Reading nanobody edits against a Bacteroidota toxin subunit

The target is a toxin-antitoxin system toxin subunit from Bacteroidota, possibly one domain of it: MNKQTIISSIKAEKPYLEKHFGVKEIALFGSYSRDEQTENSDIDIFVSINKPSYRLLMGLYAYLEKKLNAKIDILRKGPHISERFLKQIHKDLIYV

The starting nanobody, numbered sequentially along its chain, is: EVQLVESGGGLVQPGGSLTLSCAASGSISSIIASAWYRQAPGKKRELVAGITKDGDLLYMDSVKGRFTISRDNAKNSVYLQMNSLRAEDTAVYYCAAYAYSALIPGRLKQYWGQGTLVTVSS

In silico complex, binder last:
Amino acid sequence: MNKQTIISSIKAEKPYLEKHFGVKEIALFGSYSRDEQTENSDIDIFVSINKPSYRLLMGLYAYLEKKLNAKIDILRKGPHISERFLKQIHKDLIYV
Amino acid sequence: EVQLVESGGGLVQPGGSLTLSCAASGSISSIIASAWYRQAPGKKRELVAGITKDGDLLYMDSVKGRFTISRDNAKNSVYLQMNSLRAEDTAVYYCAAYAYSALIPGRLKQYWGQGTLVTVSS
Repeated sequence: MNKQTIISSIKAEKPYLEKHFGVKEIALFGSYSRDEQTENSDIDIFVSINKPSYRLLMGLYAYLEKKLNAKIDILRKGPHISERFLKQIHKDLIYV
Repeated sequence: EVQLVESGGGLVQPGGSLTLSCAASGSISSIIASAWYRQAPGKKRELVAGITKDGDLLYMDSVKGRFTISRDNAKNSVYLQMNSLRAEDTAVYYCAAYAYSALIPGRLKQYWGQGTLVTVSS
């Protein structure tokens, strides 16, 4: 699975993600966005969610993992993320 | 780091009941939700039931009314009570926990147990 396939899959799901999980923004980052992934690489997903909750995060994780058929890591946008870390990933972000 | 240990799987007749248990250890205070997944042969792993730190519940449609997820905070354990079992419930059941990373705040990580086999056969 490559960057283009992941982006196409997420784009096709975006109306569902917005409606059922409150997703406002969703982006690919990390090794897949840089075409540096290995077979053991997780798909790194950056999201912002309107009115986030633990239930929505659990559901979103399960939904994306099933749809992408791959192990994912979710990073949720919020004030808890350091400015330094945001700078590190900013160049990698591919918004869908 | 979170470790999860499942127990309670086995062979049961259709219509029977089983209780699965999942004991959590390690960095358990970071857990925001726990869940049971299952994987039948040749199928993708699917979410069966979930319980959040604030007590919200989630069930897949096919198990509503038959399965109940619960939590015992004193024992750091999560349970799945499975009633009215059917052949299609046969699967390996996995406990999962969702926890925030200590290294990167806001990064949600998923931890898995080893799985416990539930076989429903007449």

All structures and binding outcomes here are computed, and none is measured.

What happens when the starting nanobody, our first template, receives L57→D and Y98→G? The mutant is expected to reduce affinity sharply. In the template, Y98 in CDR3 rests against target M58 and Y61, while L57 in CDR2 only grazes target R55. The mutant yields no reliable model of the complex. Losing the aromatic ring is a plausible cause, but the two edits cannot be separated.

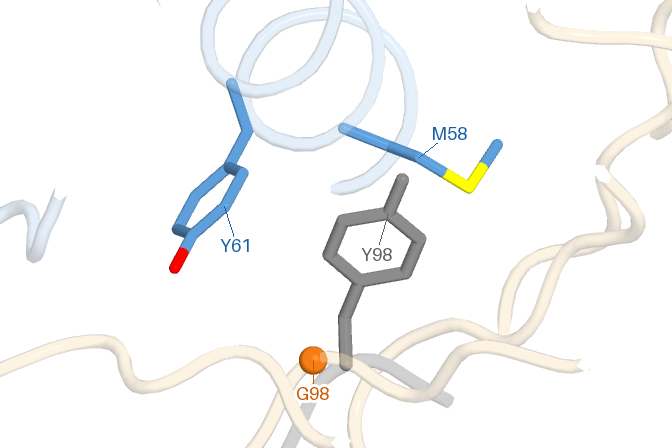
Y98→G is shown near target M58 and Y61, with the old side chain gray, the new one orange and target residues blue. Throughout, dashed lines are the polar contacts of just the one model drawn; only those that persist from model to model count as bonds in the text.

Can CDR2 accept L58→Q? The edit brings a predicted loss. The leucine lies against target R55 and M58, and glutamine puts a polar amide in its place. This mutant cannot be placed on the target with confidence either, so a need for nonpolar surface here is an inference.

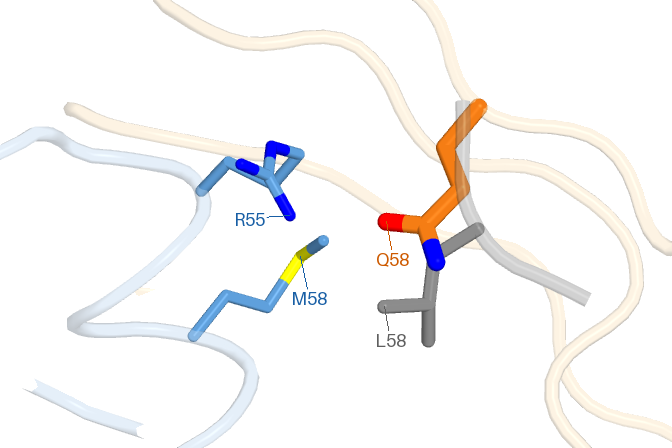
L58→Q is shown with target R55 and M58.

How much does P105→Q in CDR3 matter? It is predicted to be tolerated, with little change. Both side chains merely brush target L75, H80 and I81, which may explain the indifference. Elsewhere, binder L58 loses target R55 and binder R107 loses its salt bridge to target D73, at no evident net cost. The template keeps its proline.

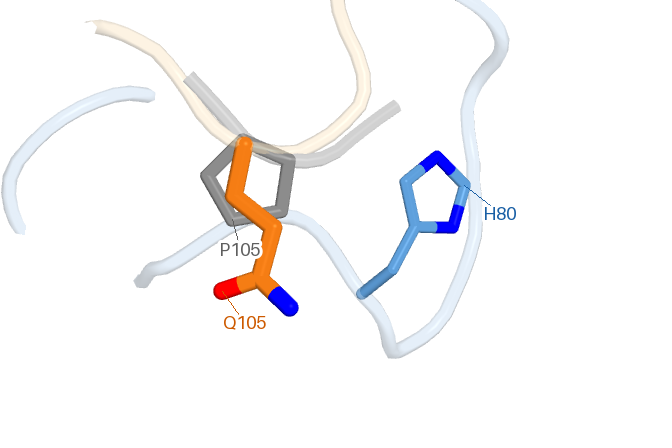
P105→Q is shown beside target H80.

What follows from pairing K53→H with D56→R in CDR2? The pair is computed to be unfavorable. Binder K53 lies against target Y54, whereas histidine finds no lasting contact. Binder D56 touches target R55, and the arginine replacing it hardly does, perhaps because two positive charges repel. Binder A33 and L58 also lose contacts, and either edit could be responsible.

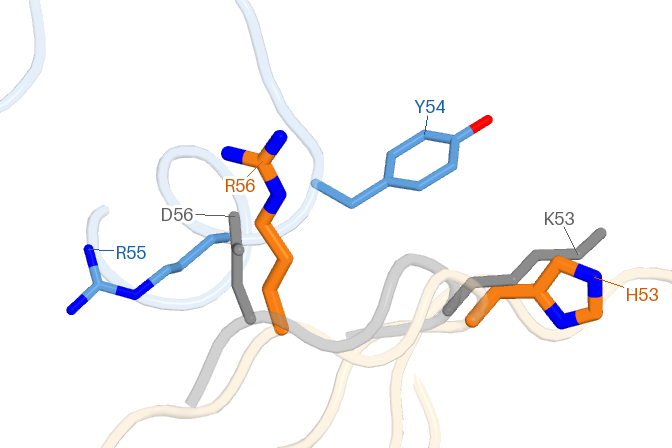
D56→R and K53→H are shown with target Y54 and R55.

Does the picture change with T52→V in CDR2 and Q110→A in CDR3? Predicted affinity stays about level, and neither edit is kept from this mutant. Valine has nearly the shape of threonine and still meets target Y54 and R55, while alanine still meets target Y61. Binder K44 and Y100 gain contacts as K53 and D56 lose theirs, so opposing effects may cancel.

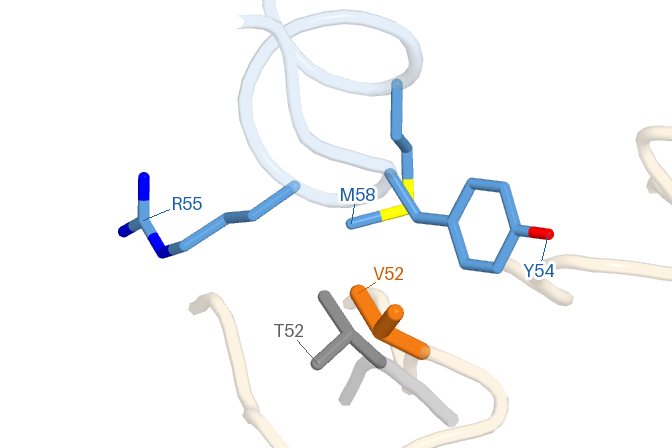
T52→V is shown among target Y54, R55 and M58.

How does a positive charge fare in CDR2, with L58→K? It is predicted to destabilize the complex. Leucine's contacts with target R55 and M58 disappear, and lysine settles on nothing in their place. A charged tip probably suits neither the positive arginine nor the oily methionine. Together with the glutamine mutant, this points to a hydrophobic preference at binder position 58.

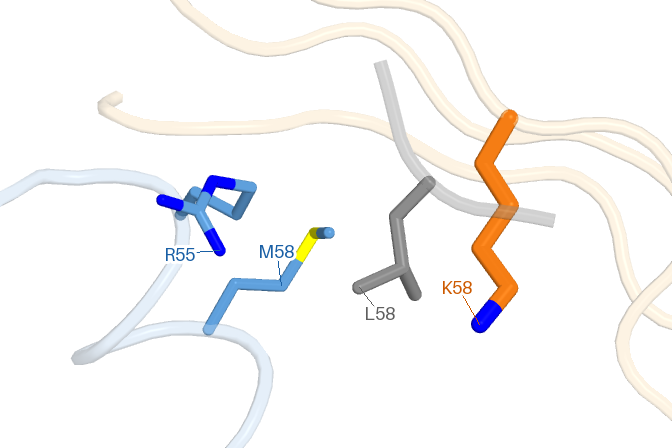
L58→K is shown with target R55 and M58.

What does R107→L do in CDR3? It is expected to enhance affinity, and this mutant becomes the template. Arginine forms salt bridges with target D44 and D73. Leucine gives these up, stays against D73 and adds target L75. Nearby, binder L108 settles against target I74, and binder Q110 gains hydrogen bonds to target Y61 and E65. Charged groups pay a price for shedding water, so nonpolar contact with this target strand may be worth more than the salt bridges.

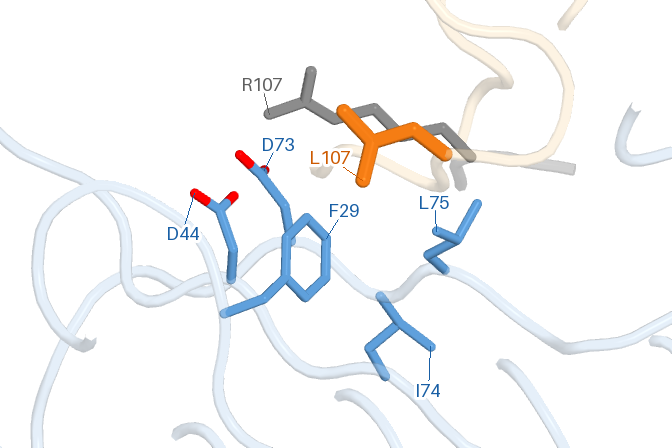
R107→L is shown with target F29, D44, D73, I74 and L75.

Where do A35→T in CDR1 and L57→I in CDR2 lead? They are computed to be roughly neutral, so the template stands. Threonine makes fuller contact with target M58 than alanine does, without a net benefit for the pair. Binder position 57 forms a hydrogen bond to target R55 through its backbone, which isoleucine supplies just as leucine does.

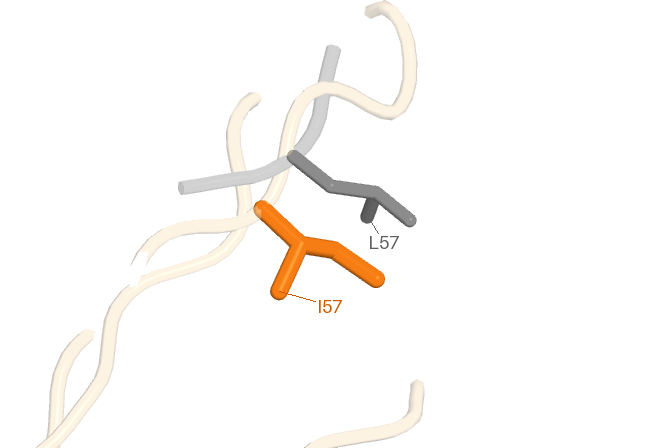
L57→I is shown, with no target residue near enough to draw.

What about Q110→A on its own? The result is a predicted gain, and the edit joins L107 in the template. Alanine stays against target Y61, although the hydrogen bonds to Y61 and E65 are lost. Binder R45 now forms a salt bridge with target E65, and binder L47 regains target A62, so the smaller residue may let the framework sit better. The earlier neutral mutant with this edit also carries V52 and R107, either of which could account for the difference.

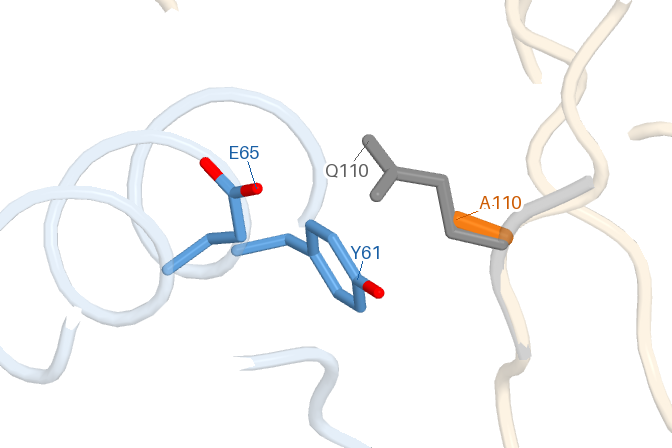
Q110→A is shown with target Y61 and E65.

How does the template respond to A33→Y in CDR1 with I104→L in CDR3? The combination is predicted to be severely damaging. Leucine keeps the contact with target F85. Tyrosine reaches target L57 as well as M58, but binder Y98 loses its hold on M58. The new ring may crowd out an existing contact, though the edit at 104 could share the blame.

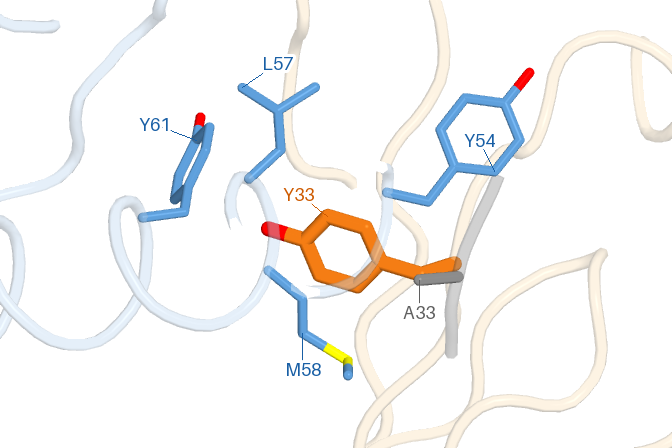
A33→Y is shown among target Y54, L57, M58 and Y61.

What comes of placing two aromatic rings in CDR3, with I104→Y and L107→F? This mutant is expected to reduce affinity. Phenylalanine retains target D73 and L75 and adds F29 and F85, while tyrosine at 104 leaves F85 and finds no consistent partner. The rings may compete for the same space, so extra contacts at one position need not help the whole loop.

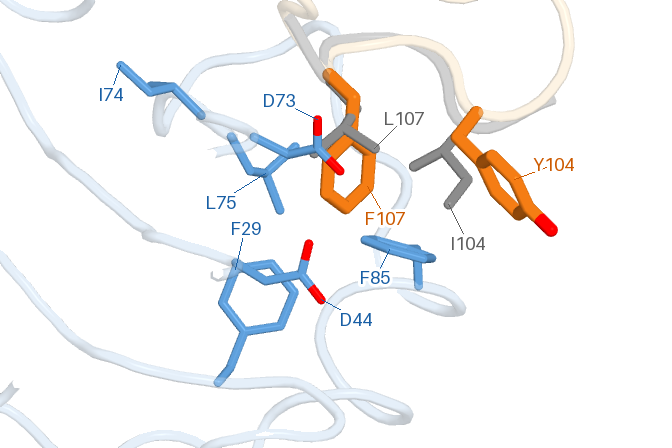
L107→F and I104→Y are shown with target F29, D73, L75, F85 and their neighbors.

Does an acid suit CDR3, as in L108→D? A large loss is predicted. The backbone hydrogen bond to target I74 survives, and aspartate even adds contacts with target Y61 and a salt bridge to target R76. However, leucine's packing against I74 is gone, and binder A110 parts from Y61. The likely lesson is that a salt bridge cannot repay putting a charge in a hydrophobic site.

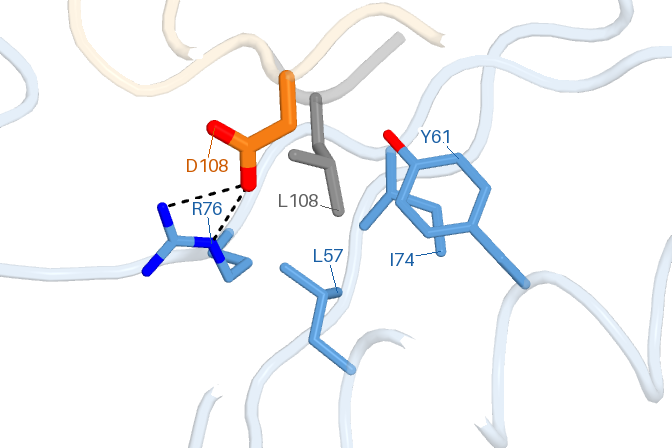
L108→D is shown with target L57, Y61, I74 and R76.

What is the effect of D54→M in CDR2 together with L107→Y? It is computed to be unfavorable. Methionine lies more fully against target Y54 than aspartate does. Tyrosine keeps target L75 but trades D73 for F29, and binder K109 loses its salt bridge to target D42. Both mutants with a ring at 107 fall behind the template, although each carries a second edit that clouds the cause.

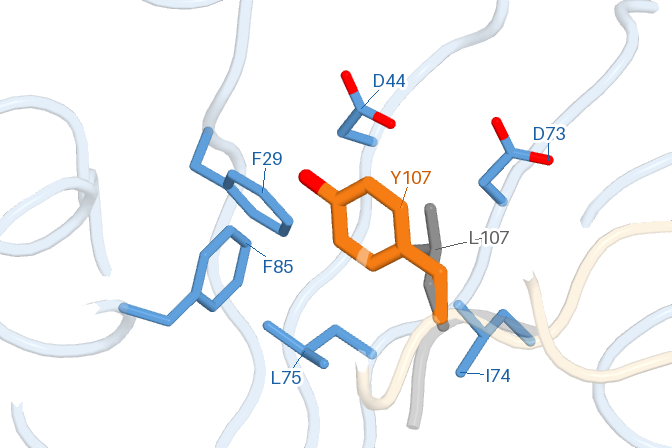
L107→Y is shown with target F29, D73, L75 and nearby residues.

And if that side chain shrinks, with L107→T? The edit is predicted to destabilize the complex. Threonine still touches target D73 but no longer reaches L75. Since this edit stands alone, it gives cleaner support to the idea that leucine's value lies in its nonpolar contact with L75.

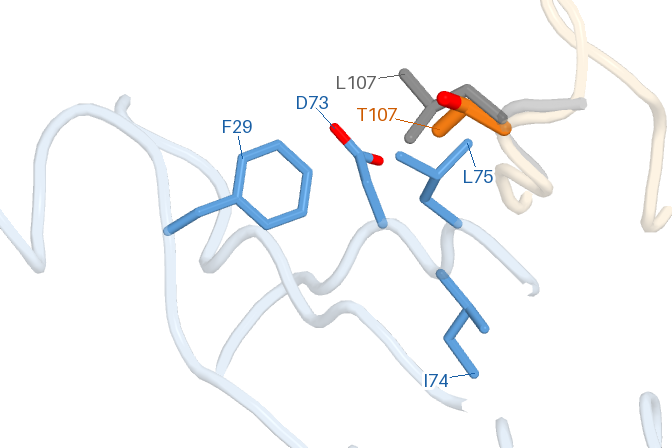
L107→T is shown with target F29, D73, I74 and L75.

How do T52→Y and L108→V perform together? They are computed to be strongly unfavorable. Tyrosine adds target M58 to its contacts with Y54 and R55, while binder L58 loses M58. Valine preserves the backbone hydrogen bond to target I74 and gains contacts with target Y61 but, like aspartate, stops packing against I74. Crowding in CDR2, a shorter reach in CDR3, or both could explain the result.

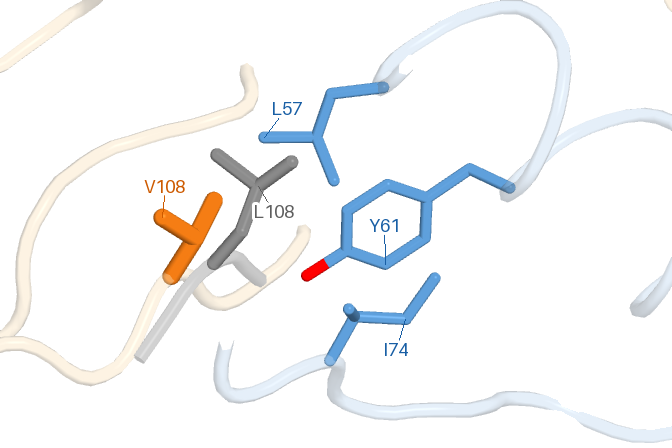
L108→V is shown with target L57, Y61 and I74.

Is there room in CDR1 for A33→M? The mutant shows a predicted loss. Methionine spreads from target M58 to Y54 and L57, yet binder Y98 again loses M58, and the salt bridge from binder R45 to target E65 breaks. Y98 gives way with both of the larger residues at 33, which suggests that alanine leaves it needed space.

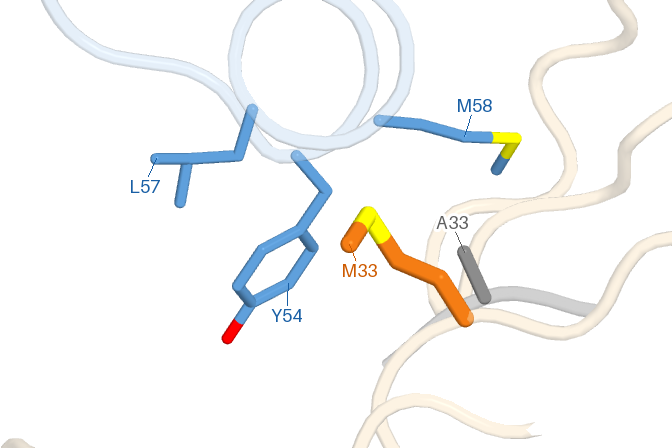
A33→M is shown with target Y54, L57 and M58.

What does D54→W bring to CDR2? It is expected to reduce affinity greatly. Tryptophan lies against target Y54, which aspartate only skims, and binder Y100 also engages that ring. Meanwhile binder A33, T52 and K53 lose their respective contacts with target M58, R55 and Y54. The bulky indole seems to win its place by disturbing its neighbors.

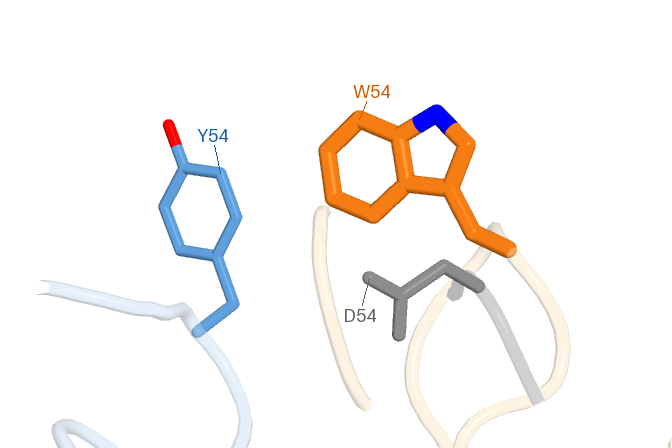
D54→W is shown beside target Y54.

Do the binder edits L57→F and A110→I shift the balance? Together they are predicted to be damaging. Position 57 keeps its backbone hydrogen bond to target R55, and position 110 still touches target Y61, so the contacts do not explain the loss.

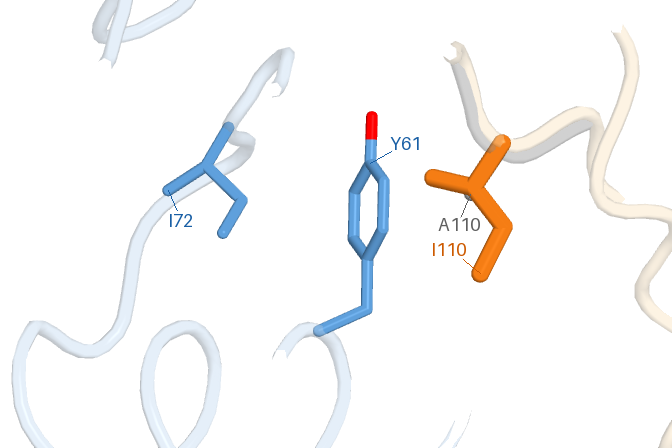
A110→I is shown with target Y61 and I72.

What results from L58→I in CDR2 with I104→P in CDR3? The pair is predicted to stabilize the complex, and both edits enter the template. Isoleucine touches target R55 and M58, whereas leucine in the preceding template touches only M58. Proline retains target F85 and may stiffen the loop. Binder L47 also moves from target A62 to M58, and binder L108 gains target Y61. Both edits keep their sites nonpolar, but neither can be credited alone.

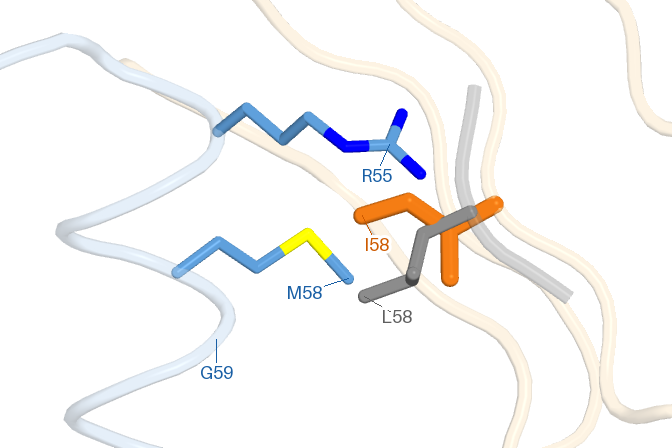
L58→I is shown with target R55, M58 and G59.

The best design of the series carries L58→I, I104→P, R107→L and Q110→A, and has a large predicted gain over the start: EVQLVESGGGLVQPGGSLTLSCAASGSISSIIASAWYRQAPGKKRELVAGITKDGDLIYMDSVKGRFTISRDNAKNSVYLQMNSLRAEDTAVYYCAAYAYSALPPGLLKAYWGQGTLVTVSS

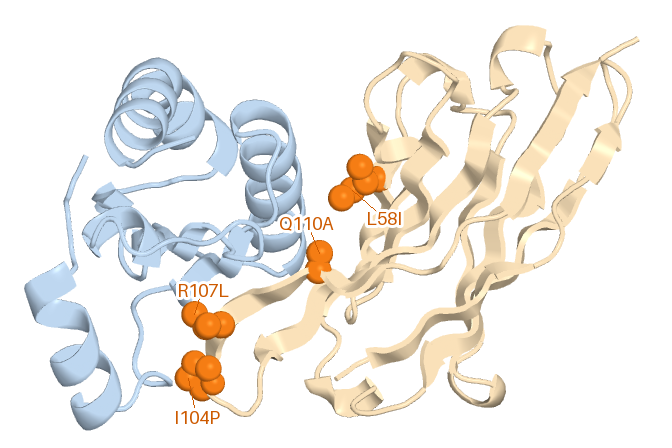
The final complex is shown with the target pale blue, the binder pale orange and side chains that differ from the start as orange spheres.

The predictions favor a binder that covers two neighboring surfaces of this target. On the helix bearing target Y54, R55, M58 and Y61, binder I32, T52, K53 and D54 gather around Y54, and binder Y98 spans M58 and Y61. Here the models prefer a small residue at binder position 33, an aliphatic one at 58 and alanine at 110. Binder position 57 contributes through its backbone.

Along the strand bearing target D73, I74 and L75, the predictions favor leucine at both binder positions 107 and 108, the first reaching L75 and the second meeting I74 with side chain and backbone alike. Binder K109 supplies salt bridges to target D42 and D73, and a compact nonpolar residue at 104, proline in the best design, meets target F85.

The changes predicted to weaken binding are chiefly polar or charged side chains at binder positions 58, 107 and 108, and added bulk at 33 or 54. Rings at 52, 104 and 107 and removal of the ring at 98 also look unfavorable, though that evidence comes only from paired edits. Overall, the models favor side chains of modest size that reach the target's nonpolar patches while leaving their neighbors' contacts in place.